The binding site on L-rhamnose mutarotase poses a mixed chemical problem. Aliphatic, aromatic and methionine side chains lie among charged residues and exposed backbone groups, so a binder must cover nonpolar surface while compensating the polar groups it takes out of water.

Target sequence: MWEWPRVSKSIAQVLDLQNDPEIIAKYEEYHRNVWPEVIDALKGIGIERMEIFRIGNHLFMYCTVPDNFDPRLDFQSYTSSKRAEEWNDLMSTFQQKVPEAEESDWWTPMSLAFDSKWFE

Starting nanobody (VHH) sequence: QVQLQESGGGLVQPGGSLRLSCAASGFTVSTSRMSWVRQAPGEGREWVSSIIGIMATIAYADSVKGRFTIARDNVKNTLYLLMDSLKSDDTAVYYCAKEAASFAFAPRKIYWGQGTQVTVSS

This is the structural model for those sequences.
Amino acid sequence: MWEWPRVSKSIAQVLDLQNDPEIIAKYEEYHRNVWPEVIDALKGIGIERMEIFRIGNHLFMYCTVPDNFDPRLDFQSYTSSKRAEEWNDLMSTFQQKVPEAEESDWWTPMSLAFDSKWFE
Amino acid sequence: QVQLQESGGGLVQPGGSLRLSCAASGFTVSTSRMSWVRQAPGEGREWVSSIIGIMATIAYADSVKGRFTIARDNVKNTLYLLMDSLKSDDTAVYYCAKEAASFAFAPRKIYWGQGTQVTVSS
Repeated sequence: MWEWPRVSKSIAQVLDLQNDPEIIAKYEEYHRNVWPEVIDALKGIGIERMEIFRIGNHLFMYCTVPDNFDPRLDFQSYTSSKRAEEWNDLMSTFQQKVPEAEESDWWTPMSLAFDSKWFE
Repeated sequence: QVQLQESGGGLVQPGGSLRLSCAASGFTVSTSRMSWVRQAPGEGREWVSSIIGIMATIAYADSVKGRFTIARDNVKNTLYLLMDSLKSDDTAVYYCAKEAASFAFAPRKIYWGQGTQVTVSS
């Protein structure tokens, strides 16, 4: 059966880790064995794929979501899991805001500066 | 649901001591970003001290260093602020705060207790 192509968009955000080798190592250790409830929560809000890249103490998150995804409307499903909230609390103790963050940010959204598709 | 309840405030003379407590429920203190914040009459909120995560990273505002001690009891899930050598300008409502960092998409949120009044006067 032929399926319609999925309509998806990308979201990019940045965050820092505290610049301490032991903290960075611990953060990565946790992400080699992410709690199942965290994965369930991401799927529950419709995230299709999430990747987090690191250089030094800098994190870059790149995420594929449905085109109609609205973080403000969908975060309730994520936060309804107590275990996922505990993960979020724990991760935050390894992290710190980037200098560009607004008062209400933790992960800081990035603007799309260039998309080659604009010229096709 | 996250709940924070402060207690231990009161009236004390300059040079006196108090111990503030913050009973927490709905989350684990030892894996969270926890702070004490105070607000004097007619002033904005002033950060006092933090204890953060399983590493128990502790920091103090310059105005309270050497006089105040932050602590937690992980069995009771309770945050403490031990205040010694109190001065009149320590008079404030003291709040326990838990920072809930958003995972990627939602705004950061801070959960506050109701506050406990500390008054330092002769």

Numbering is sequential along each chain and follows no antibody scheme. The structures and binding effects described here, however reasonable, are computed and have not been measured. Each variant is compared with the incumbent, the best design so far.

## Round 1: G26A

Binder G26, in CDR1, only grazes target K82. If G26A goes ahead, the incumbent is predicted to be matched as a binder, so glycine stays. Alanine is just as marginal a contact, which probably explains the tie.

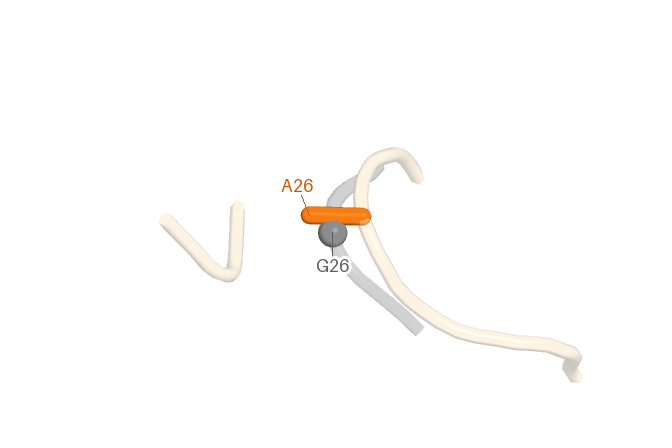
G26A, with no target residue near enough to draw; close-ups show old side chains in gray, new ones in orange and target residues in blue. Throughout, dashed lines are the polar contacts of just the one model drawn; some don't hold up in repeat predictions, and the text doesn't count them.

## Round 2: T31V

Binder T31, in CDR1, rests against target L90, and their backbones share a hydrogen bond. In silico, the T31V variant's affinity declines relative to the incumbent, and threonine stays. Valine replaces a hydroxyl with a methyl, but the variant cannot be placed reliably on the target, leaving the structural cause unknown.

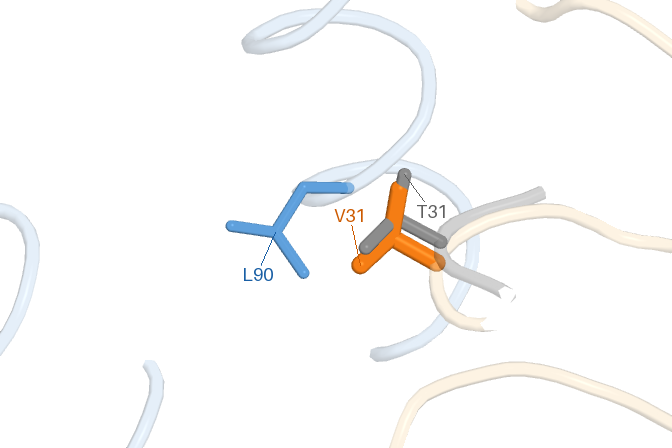
T31V beside target L90.

## Round 3: R108M

Binder R108, in CDR3, hydrogen-bonds to the backbones of target E103 and S104, lies against W106 and sits near K97. As a result of R108M, predicted affinity increases, and the variant becomes the incumbent.

Methionine gives up the bond to target E103 but keeps the S104 bond and the W106 contact. Relief of repulsion from the positively charged target K97 is the likely benefit, although contacts of binder F103 and F105 also change.

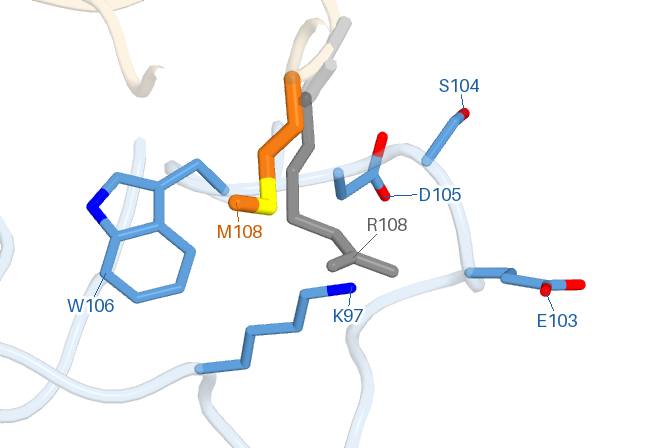
R108M among target K97, E103, S104 and W106.

## Round 4: S102G and A104L

In CDR3, binder S102 contacts target F75, while binder A104 only brushes target Q13, M50, M61, F75 and W107. Incorporating S102G and A104L is expected to boost affinity, and both are carried forward.

Glycine makes little contact, whereas leucine settles against target I47, M50 and M61. Better filling of this hydrophobic patch is a plausible reason, but neither substitution is tested alone.

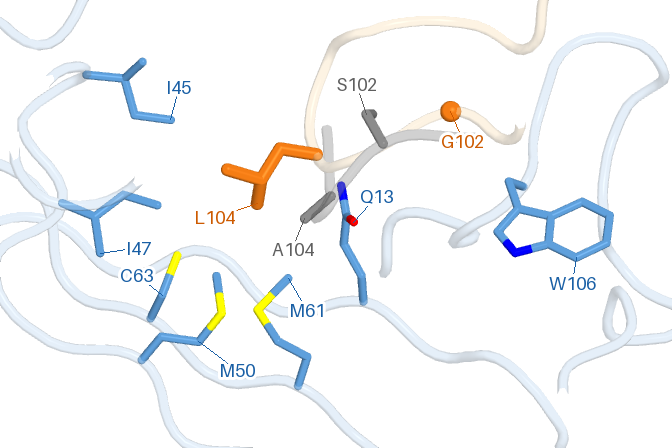
S102G and A104L with target I47, M50, M61 and W106.

## Round 5: K98R and P107Y

In CDR3, binder K98 forms a salt bridge with target D89, and binder P107 skims target S104. Together, K98R and P107Y greatly impair predicted binding, so the incumbent stands.

Arginine keeps the salt bridge and tyrosine leans on target S104, so the contacts do not explain the loss. Removing proline may loosen the loop, but either substitution could be responsible.

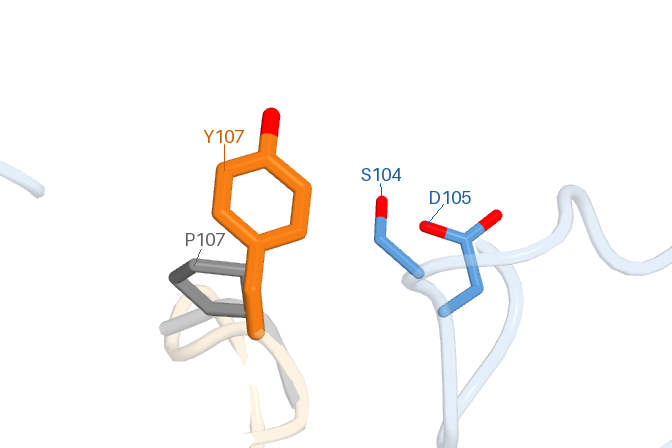
P107Y beside target S104 and D105.

## Round 6: F103D

Binder F103, in CDR3, nestles against target L42 and M50. If F103D goes ahead, the incumbent is predicted to be by far the better binder, and it is retained. Aspartate touches target Y78 but loses both of those contacts. Burying a carboxylate in nonpolar surroundings probably carries a heavy desolvation cost.

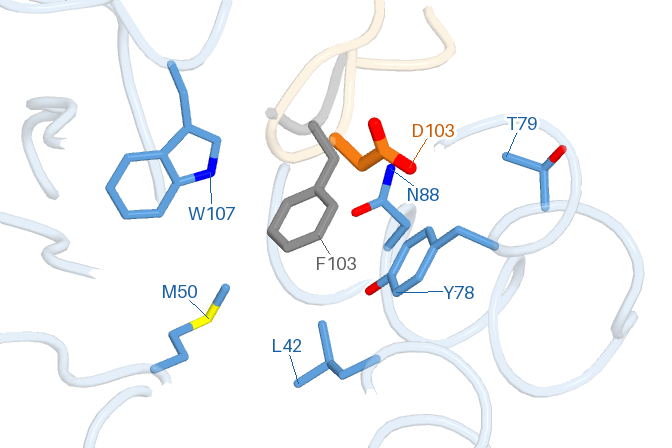
F103D among target L42, M50 and Y78.

## Round 7: I52L

Binder I52, in CDR2, lies against target T93. In silico, the I52L variant's affinity improves over the incumbent, which it replaces.

Leucine keeps the same partner, and the gains appear nearby. Binder R33 adds a hydrogen bond to the backbone of target Q95, while binder I54 and M55 reach target L90 and E22, respectively. Moving the side-chain branch may let these neighbors sit better.

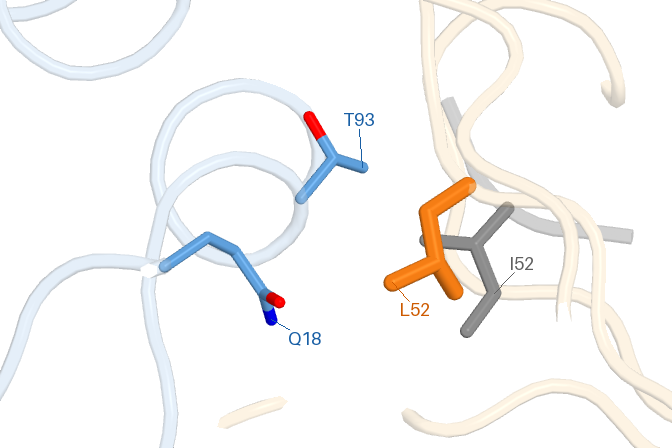
I52L beside target Q18 and T93.

## Round 8: A100Y and A101Q

In CDR3, binder A100 scarcely reaches target D89. Binder A101 touches target W106 and makes a backbone hydrogen bond to target N88. As a result of A100Y and A101Q, modelled affinity decreases, and neither is kept.

Tyrosine hydrogen-bonds to target E85 and glutamine contacts target S92 and W106, but the N88 bond disappears. The added bulk may displace the loop, though the two effects cannot be separated.

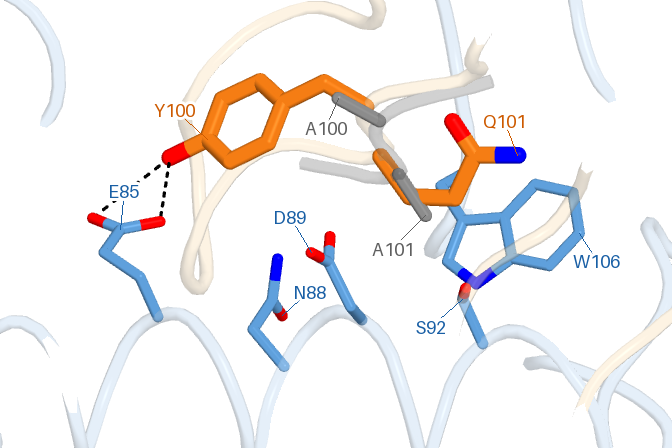
A100Y and A101Q with target E85, N88, D89, S92 and W106.

## Round 9: G102Y

Binder G102 has only glancing contact with target N88, W106 and W107. Incorporating G102Y is not expected to alter affinity appreciably, so glycine remains. Tyrosine meets target F75, T79 and E85 and hydrogen-bonds to the last. The cost of desolvating and ordering it may cancel these gains.

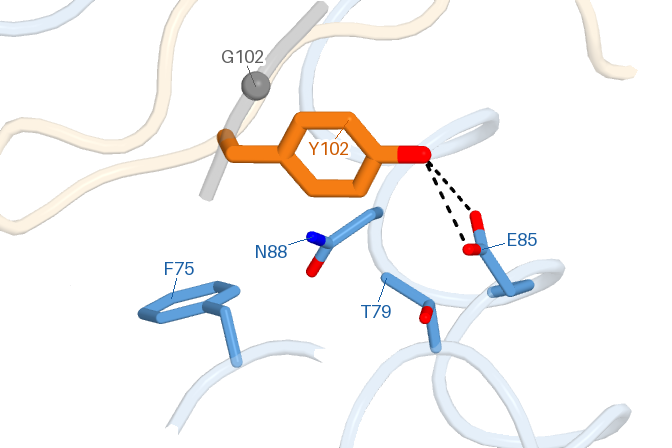
G102Y among target F75, T79, E85 and N88.

## Round 10: R33I and L104P

Binder R33, in CDR1, hydrogen-bonds to the backbones of target S92 and Q95 and lies along S92, T93 and W106. Binder L104 contacts target I47, M50 and M61. Combining R33I with L104P severely impairs predicted binding, and both are dropped.

Isoleucine loses both hydrogen bonds, proline trades target I47 for W107, and the binder shifts on the target. Lost polar anchoring and a constrained CDR3 backbone may both contribute.

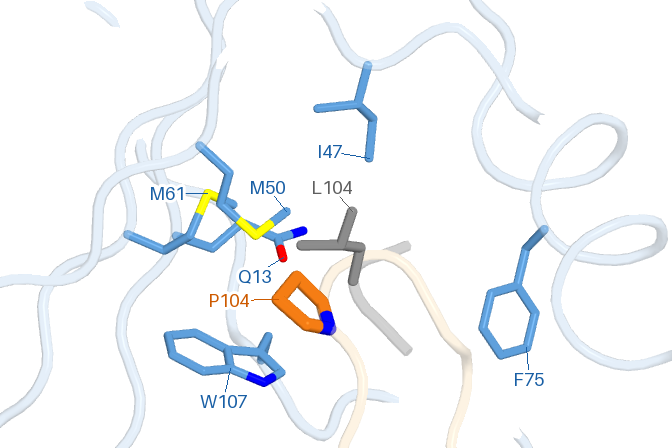
L104P among target I47, M50, M61 and W107.

## Round 11: A101P and M108L

Binder A101 bonds to target N88 and touches W106, while binder M108 contacts target K97 and S104. If A101P and M108L go ahead, the incumbent is predicted to be roughly matched, and it stays.

Proline adds contact with target S92, and leucine loses target K97. The backbone hydrogen bonds to target N88 and S104 both survive, which may be why the pair is tolerated.

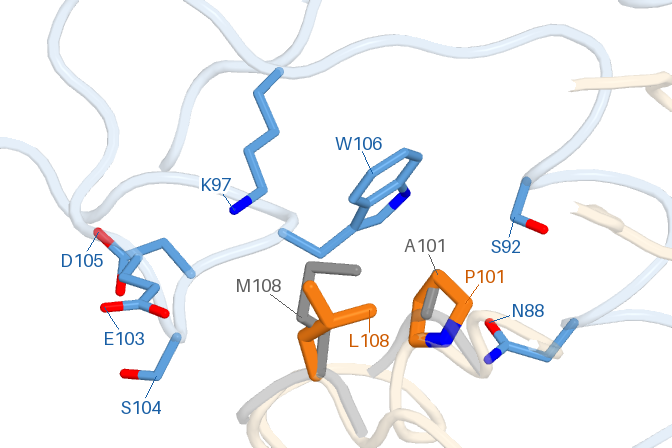
A101P and M108L with target N88, S92, K97, S104 and W106.

## Round 12: L52T

Binder L52 rests on target T93. In silico, the L52T variant's affinity declines relative to the incumbent, so leucine is kept. Threonine still touches target T93, but binder M55 loses target I23 and F94. As with isoleucine, a β-branched residue here may support the neighboring contacts less well.

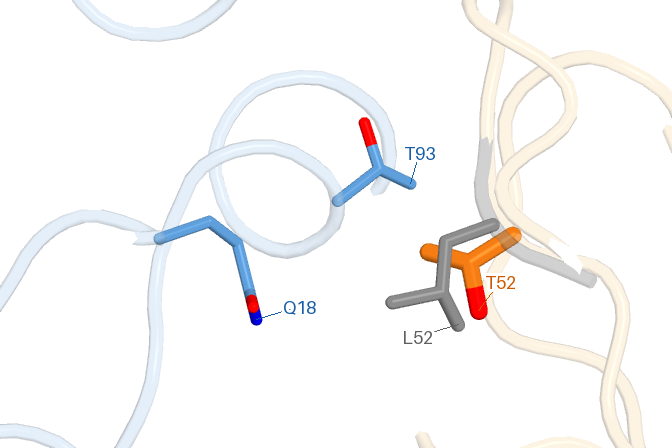
L52T beside target Q18 and T93.

## Round 13: A101Y

Binder A101 sits against target W106, with its backbone bonded to target N88. As a result of A101Y, computed affinity decreases, and alanine stays.

Tyrosine contacts target S92 and W106, but the N88 bond is lost, as is the bond from binder M108 to target S104. Glutamine also lacks the N88 bond while proline keeps it, suggesting that this position suits compact residues.

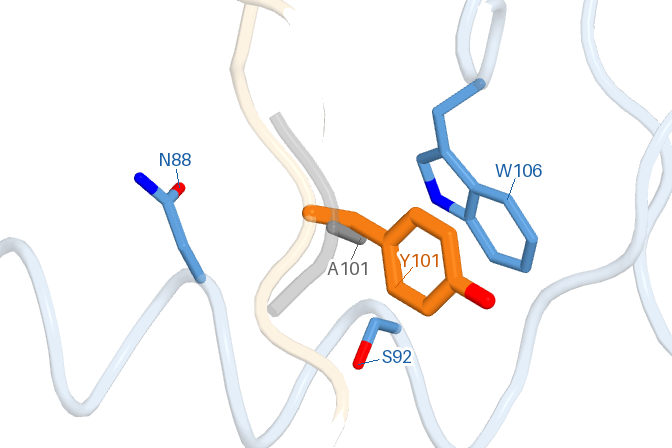
A101Y among target N88, S92 and W106.

## Round 14: A56D

Binder A56, in CDR2, has no persistent contact with the target. Incorporating A56D is expected to leave affinity about the same, and the incumbent stands. Aspartate finds no steady partner either, so its charge probably remains in water.

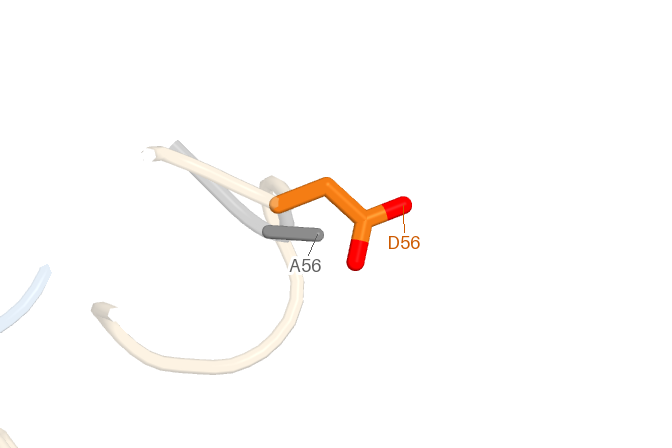
A56D, with no target residue near enough to draw.

## Round 15: G53T and L104W

Binder G53, in CDR2, grazes target T93, and binder L104 covers target I47, M50 and M61. Pairing G53T with L104W impairs predicted binding, so neither is adopted.

Threonine meets target Q18 and T93, while tryptophan spreads across target L42, M50, M61, F75, Y78 and W107. However, binder R33 loses its bond to target Q95, and binder L52 and I54 lose target T93 and Y30, respectively. Either larger residue may disturb the surrounding fit.

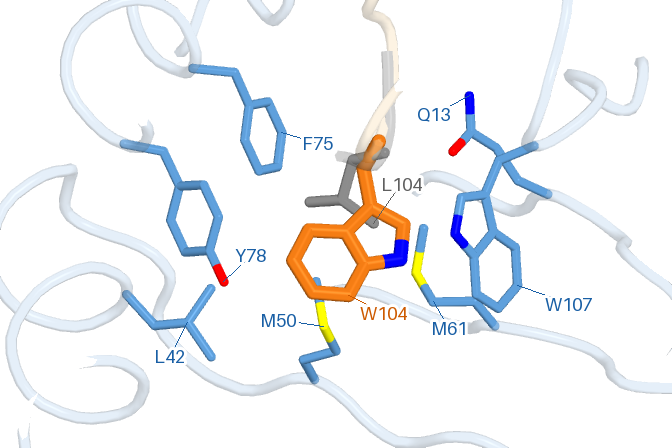
L104W among target L42, M50, M61, F75, Y78 and W107.

## Round 16: R33G and F103L

Binder R33 bonds to the backbones of target S92 and Q95, and binder F103 contacts target L42, M50 and Y78. If R33G and F103L go ahead, the incumbent is predicted to remain much the better binder, and it is kept.

Glycine merely brushes target T93, and leucine contacts target F75 and Y78 but misses L42 and M50. Two anchors are probably weakened at once, in unknown proportions.

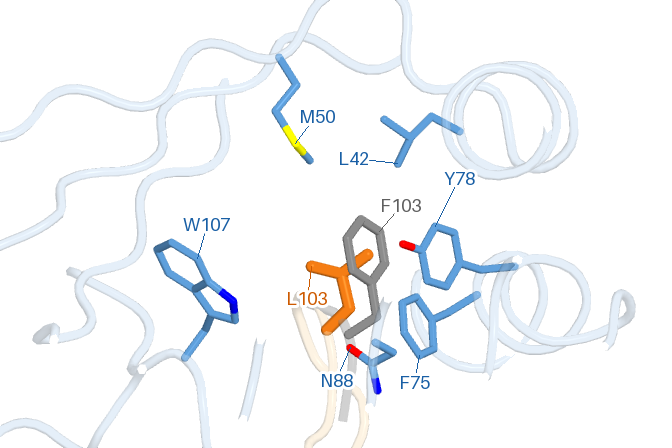
F103L among target L42, M50, F75 and Y78.

## The resulting design

The best design is the round 7 variant, carrying I52L, S102G, A104L and R108M. Its predicted binding is far better than that of the starting nanobody, and its interface is modelled with moderate confidence.

Final sequence: QVQLQESGGGLVQPGGSLRLSCAASGFTVSTSRMSWVRQAPGEGREWVSSILGIMATIAYADSVKGRFTIARDNVKNTLYLLMDSLKSDDTAVYYCAKEAAGFLFAPMKIYWGQGTQVTVSS

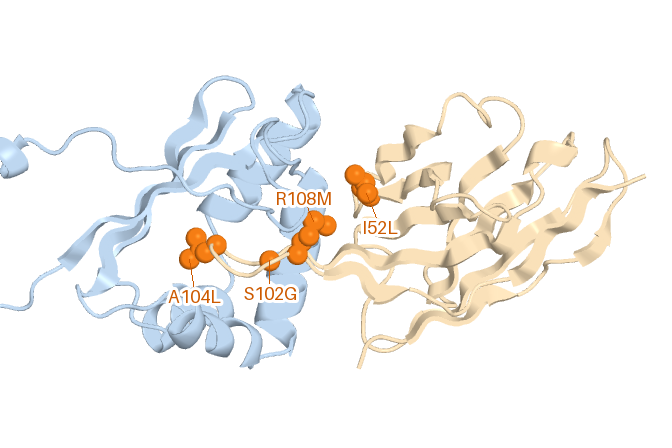
The final complex, with the target in pale blue, the binder in pale orange and side chains that differ from the start as orange spheres.

## What the target wants

The predictions favor a hydrophobic CDR3, with binder F103 against target L42, M50 and Y78, and binder L104, introduced alongside G102, against target I47, M50 and M61. They also favor a compact residue at binder position 101, an uncharged one at 108 near target K97, and leucine at 52. Polar contacts complete the interface: binder T31 and R33 bond to the target backbone, and binder K98 pairs with target D89.

The predictions disfavor aspartate at binder position 103, bulk at 101, valine at 31 and threonine at 52. Paired substitutions also suggest caution in replacing binder R33, K98 or P107, or placing proline or tryptophan at 104. Added contacts are not expected to help when they cost the existing backbone hydrogen bonds.